Student: What surface of the target does this binder cover?

Tutor: The target is an N-acetyltransferase domain-containing protein. The binder, a helical minibinder of 89 residues, covers a patch of leucine-rich strands, the neighbouring loops and the C-terminal tail. All structures and outcomes here are computed predictions, with no binding measurements behind them.

Student: The target sequence is: MAVEVKDVPGAKRYEARVDGEAEVAGFADYLRTAELIAFLHTEVSPAYEGRGVGSALARASLDEARAAGLRVLPTCPFYAGWIARHPEYQDLLYQSRSKVSD

The binder starts as: SIKEMMVRLTKRKLAQAKKESKEFMKGAKDIPLKEQKLEVQAIQAAIEILKMKAKFYKNKIPKVAELLKARISLYQKLLSGLEKVVASQ

Folding the sequences together gives this model.
């Protein structure tokens, strides 16, 4: 059982698939600027719950953000909670100085 | 009710955003240029997220959508103000 995660720039989201299946098991919508990425909404299909799809989405997308030199806006509750539990990604967070929020 | 609570929360967030935007602008030119530019991007992202939320609430809780649109307008003014600071460098 393997979870594959791919960036789909045309849809502005990361998509996760299990075992090479055509069905999208989960996705993470994003908004990307030159230096920031905001994860807007994350969803895992009920049929795929409990299989690590959400964690795979978070890990892959955050690894790519680091490699690209992007900082992360903590806007999506799923990502905010996940990063809080994974300290190795906390250095990516950008804290708005004007404290703009959604 | 849940709807009334959401309206009150949204009003409170607007009031707090007004205070925070004013305070930020007092010191904006003293922030390093690179960080000013990064903050421009953060404000832009917040505006886009709020637009999506205002659409969601438009036909569910119109007062919440109205208040979100007021915060969008506030952040558009903040963005314009910061962009002028960036341009003055």
């Amino acid at each position: 059982m393997a979870v594959e995660v791919k960036d789909v720039p045309g849809a502005k989201r990361y998509e996760a698939r299990v075992d090479g299946e055509a069905e999208v098991a989960g996705f993470a919508d994003y908004l990307r600027t030159a230096e920031l990425i905001a994860f807007l909404h994350t969803e895992v299909s009920p049929a795929y719950e409990g299989r690590g799809v959400g964690s795979a989405l978070a890990r892959a997308s955050l690894d790519e953000a680091r490699a690209a030199g992007l900082r992360v806006l903590p806007t999506c509750p799923f990502y905010a909670g996940w990063i809080a539990r994974h300290p190795e990604y906390q250095d990516l967070l950008y804290q708005s100085r004007s404290k703009v929020s959604d | 009710s849940i709807k009334e609570m959401m309206v009150r929360l949204t009003k409170r967030k607007l009031a707090q955003a007004k205070k925070e935007s004013k305070e930020f602008m007092k010191g904006a030119k003293d922030i390093p240029l690179k960080e000013q530019k990064l903050e421009v991007q953060a404000i832009q992202a917040a505006i886009e997220i709020l637009k999506m939320k205002a659409k969601f609430y438009k036909n569910k809780i119109p007062k919440v959508a109205e208040l979100l649109k007021a915060r969008i307008s506030l952040y558009q003014k903040l963005l314009s103000g910061l962009e002028k600071v960036v341009a003055s460098q």

Each candidate is compared with the best design so far, the parent sequence. Binder A42, in helix 2, touches target Y94. What does A42->L do?

Tutor: Predicted affinity falls sharply. Leucine reaches target L73, S96 and V100, but binder Q41 loses its hydrogen bond to the side chain of target E35. A bulky nonpolar group may suit this partly polar site poorly.

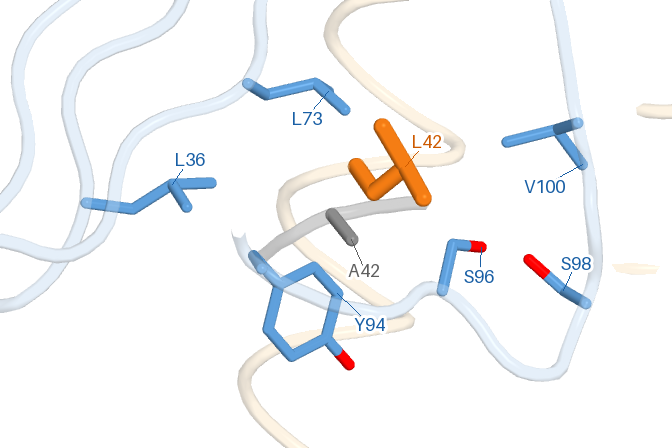
A42->L near target L73, Y94, S96 and V100, with the old side chain gray, the new one orange and target residues blue. Only one of the repeated predictions is pictured each time, with dashes for its possible hydrogen bonds; the description keeps to bonds found in a majority of the models.

Student: Binder E48, in helix 2, rests against target L31. What about E48->F?

Tutor: Predicted affinity is about the same, so the parent sequence stays. Phenylalanine also touches L31, apparently without benefit from its ring.

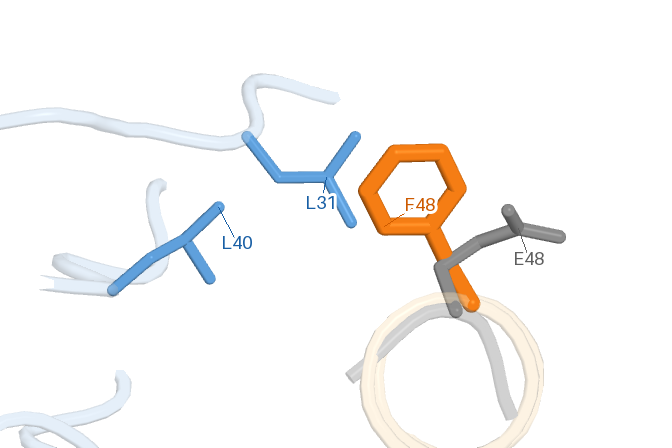
E48->F beside target L31 and L40.

Student: Binder E35, in helix 2, forms a salt bridge with target R97. How does E35->Q fare?

Tutor: Predicted stability holds level, and the change is not kept. Glutamine lies against R97 and hydrogen-bonds to target Y94, which may offset the lost charge pair.

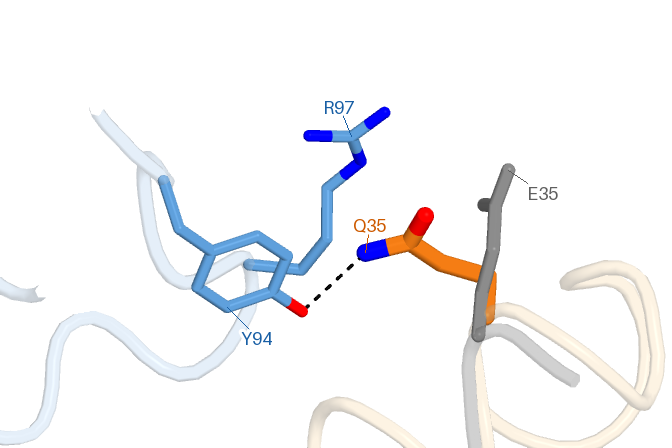
Binder E35->Q with target Y94 and R97.

Student: Binder Q41, in helix 2, touches target T33 and L36, and hydrogen-bonds to target T33, E35 and the backbone of A34 and E35. What happens with Q41->R?

Tutor: It is predicted to destabilize the complex. Arginine still touches T33 but makes none of those hydrogen bonds, probably because it cannot match the amide's geometry.

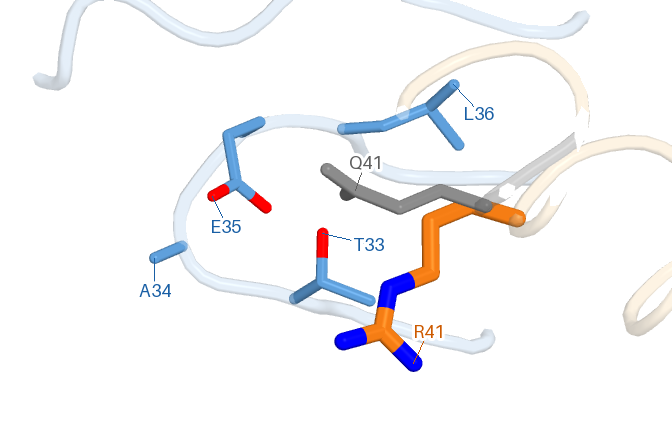
Q41->R at target T33, A34, E35 and L36.

Student: Further along helix 2, binder M52 meets target L40. And M52->L?

Tutor: Predicted affinity hardly moves, and methionine stays. Leucine has no steady contact with the target, suggesting that this position contributes little.

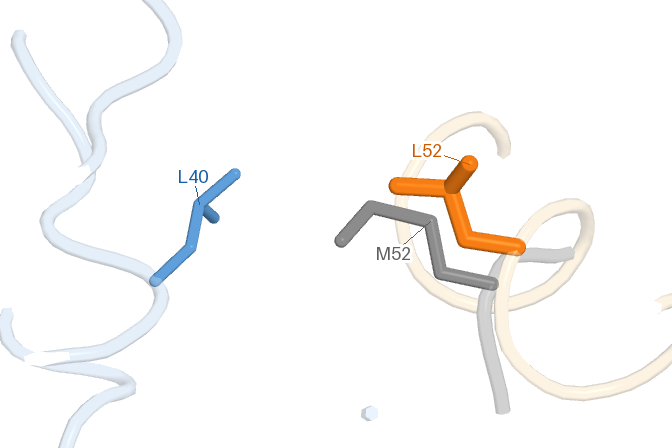
M52->L near target L40.

Student: What if Q41->K replaces the binder's glutamine at the target's T33 loop?

Tutor: Predicted affinity falls. Lysine touches target T33 and L36 without the hydrogen bonds. A positive charge near target E35 seems a poor substitute for them.

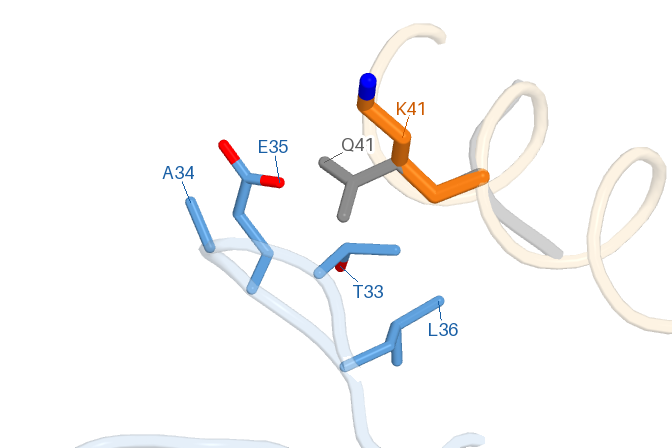
Q41->K beside target T33, E35 and L36.

Student: That glutamine also leans on target L36. How does Q41->L do?

Tutor: The complex is predicted to be less stable. Leucine touches target L31, T33 and L36, but its side chain cannot hydrogen-bond to the loop, which likely outweighs the added nonpolar contact.

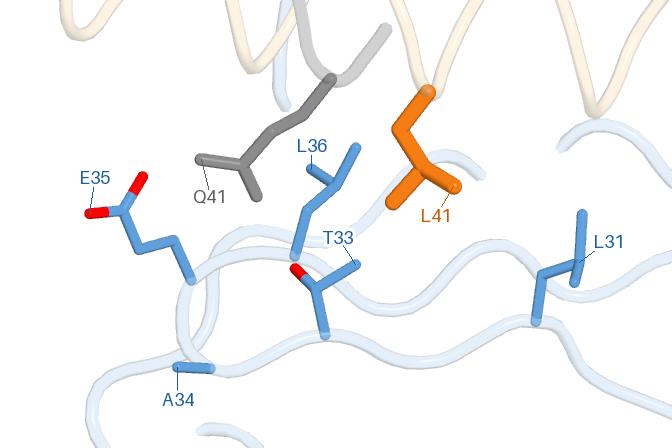
Q41->L with target L31, T33, E35 and L36.

Student: Back at binder E35 and its salt bridge to target R97, what does E35->Y give?

Tutor: There is no appreciable shift in predicted affinity, so glutamate stays. Tyrosine rests against R97. Together with glutamine, it suggests that the salt bridge is replaceable.

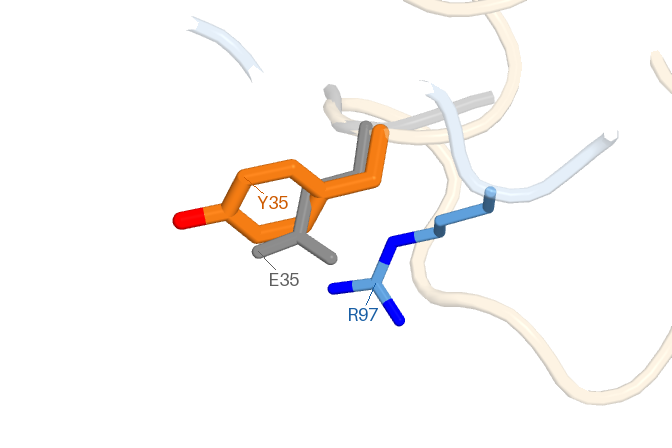
Binder E35->Y beside target R97.

Student: Binder A42 still touches only target Y94. What about A42->E?

Tutor: Predicted affinity rises, and this candidate becomes the parent sequence. Glutamate contacts target L73, Y94, S96 and V100 and hydrogen-bonds to S96 and S98, while binder E39 lets go of S96. Leucine also reaches into this space, so the likely advantage is a carboxylate that accepts hydrogen bonds from the serines.

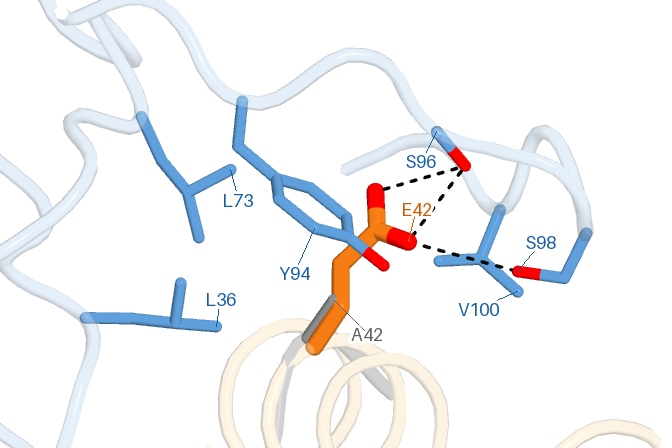
A42->E among target L73, Y94, S96, S98 and V100.

Student: In helix 3, binder Y75 sits against target V100 and hydrogen-bonds to the backbone of S101. What follows from Y75->R?

Tutor: The change is predicted to destabilize the complex. Arginine instead hydrogen-bonds to target S98 and touches K99, and binder E42 and I43 also lose contact with V100. Looser packing around that valine is a plausible cause.

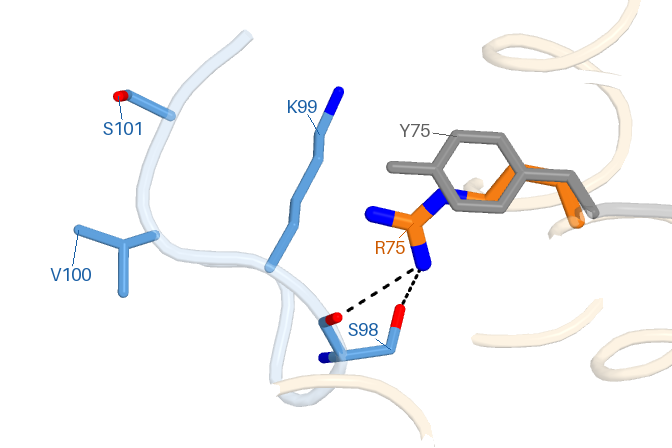
Y75->R near target S98, K99, V100 and S101.

Student: Binder K53, in helix 2, touches target D102 and hydrogen-bonds to its backbone. And K53->F?

Tutor: Predicted affinity falls. Phenylalanine finds no lasting partner on the target. With neither a charge nor a hydrogen-bond donor, the ring probably has little to offer the acidic end of the tail.

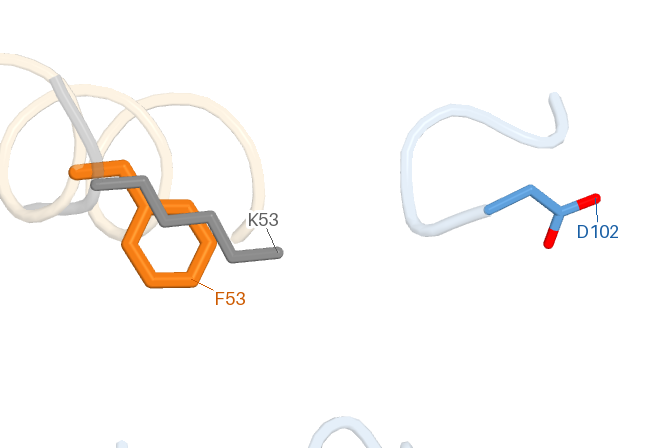
K53->F near target D102.

Student: Binder I43, in helix 2, presses against target V100. What does I43->L do?

Tutor: Predicted affinity falls steeply. Leucine still touches V100, but binder A46 no longer does. The different branching may shift the valine, though the contacts hardly explain so large an effect.

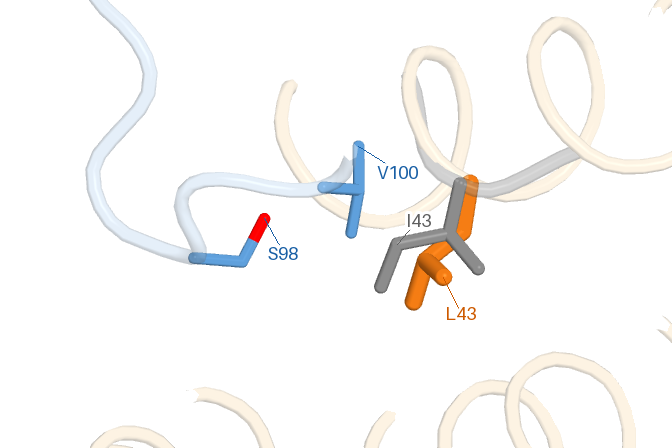
I43->L with target S98 and V100.

Student: How about Y75->H, where the binder's tyrosine meets target V100 and the S101 backbone?

Tutor: Predicted stability is roughly unchanged, and tyrosine stays. Histidine loses the backbone hydrogen bond but, unlike arginine, keeps the V100 contact, which may matter more. A new salt bridge from binder K13 to target D102 could also compensate.

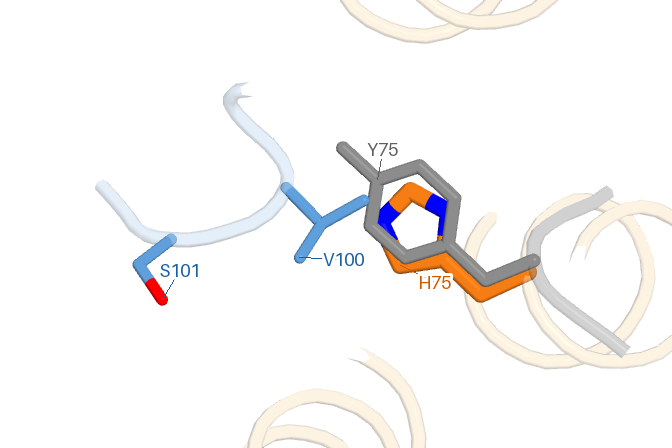
Y75->H beside target V100 and S101.

Student: Binder Q76, in helix 3, has no consistent contact with the target. What about Q76->E?

Tutor: Predicted affinity holds level, so the parent sequence stands. Glutamate does not engage the target either, which probably explains why.

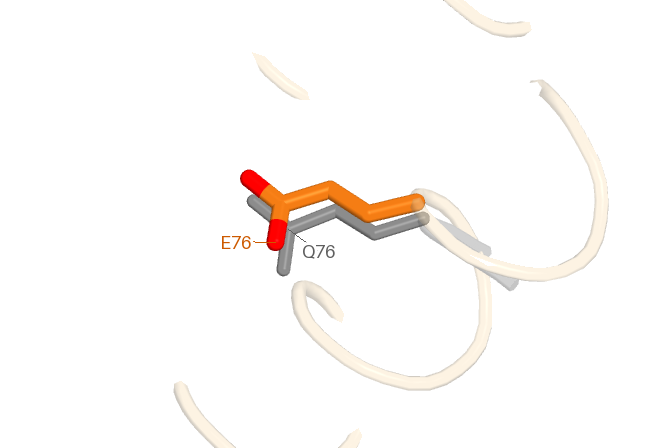
Q76->E, with no target residue close enough to be drawn.

Student: In helix 1, binder E20 lies against target K99. How does E20->N fare?

Tutor: It is predicted to stabilize the complex and joins E42 in the parent sequence. Asparagine still touches K99. Elsewhere, binder E42 gains a hydrogen bond to target S101, and binder R71 bonds to the backbone of target V100 and D102, while binder I49 and L50 lose touch with D102. The benefit may be indirect, through a reseated tail, though some of these shifts also appear in candidates that do not improve.

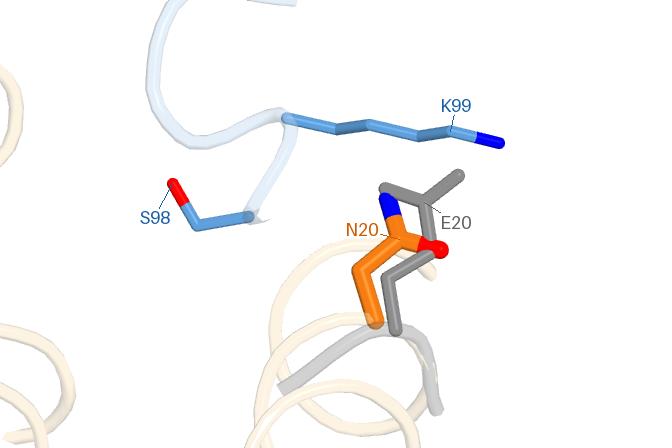
E20->N near target S98 and K99.

Student: Binder Q41 still hydrogen-bonds to the target loop from T33 to E35. What does Q41->H do?

Tutor: Predicted affinity falls a long way. Histidine touches target T33, E35 and L36 but forms no hydrogen bonds there. Polarity seems insufficient without glutamine's reach and shape.

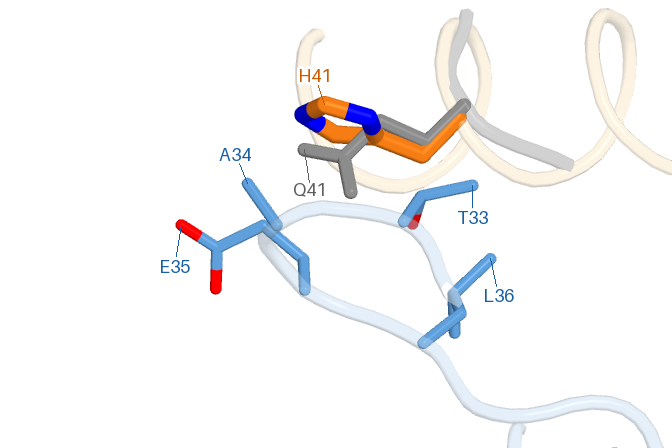
Q41->H at target T33, A34, E35 and L36.

Student: Binder E42 now touches target L73, Y94 and V100 and hydrogen-bonds to S96, S98 and S101. And E42->V?

Tutor: That change is predicted to destabilize the complex greatly. Valine keeps only the L73 and Y94 contacts, and binder R71 and Y75 lose their hydrogen bonds to the V100 backbone. Glutamate probably holds the tail in a shape that these neighbours can grip.

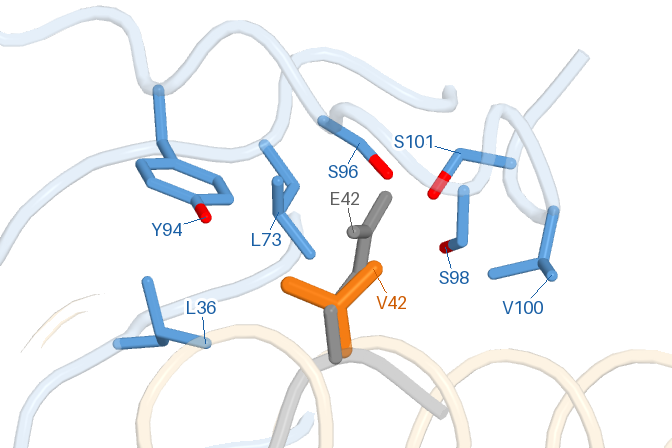
E42->V among target L73, Y94, S96, S98, V100 and S101.

Student: Which candidate is best overall?

Tutor: The one carrying A42->E and E20->N. Its predicted affinity is far above that of the start, and its interface is modelled with confidence. Its sequence is: SIKEMMVRLTKRKLAQAKKNSKEFMKGAKDIPLKEQKLEVQEIQAAIEILKMKAKFYKNKIPKVAELLKARISLYQKLLSGLEKVVASQ

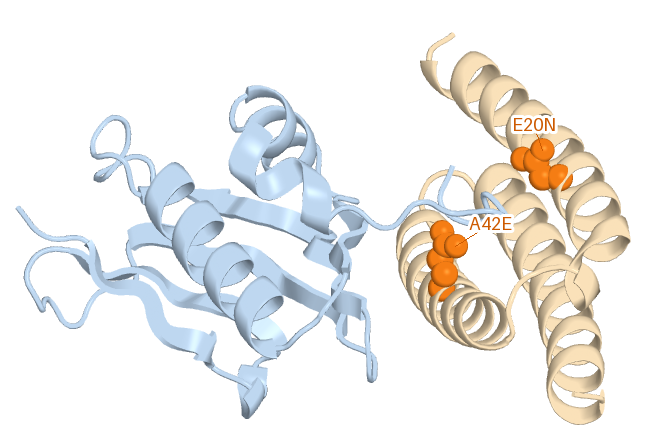
The final complex, with the target pale blue, the binder pale orange and the changed side chains, N20 and E42, as orange spheres.

Student: So what does this target want from a binder?

Tutor: The predictions favor polar anchors on helix 2. Binder position 41 does best with glutamine, whose amide bonds to the target loop from T33 to E35; arginine, lysine, leucine and histidine all do worse. Position 42 does best with glutamate, which lies along target L73, Y94 and V100 while bonding to the tail's serines. Leucine and valine are poor choices there.

Around target V100, the predictions favor isoleucine over leucine at binder position 43, and a ring, tyrosine or histidine, over arginine at 75. They prefer asparagine to glutamate at 20, and lysine to phenylalanine at 53, although K53 has no steady contact in the final model. Binder F24, L38, E39 and R71 also line the interface but are untested, while positions 35, 48, 52 and 76 tolerate the changes tried. Above all, the predictions argue against trading well-placed hydrogen bonds for nonpolar contact, or disturbing the fit around target V100.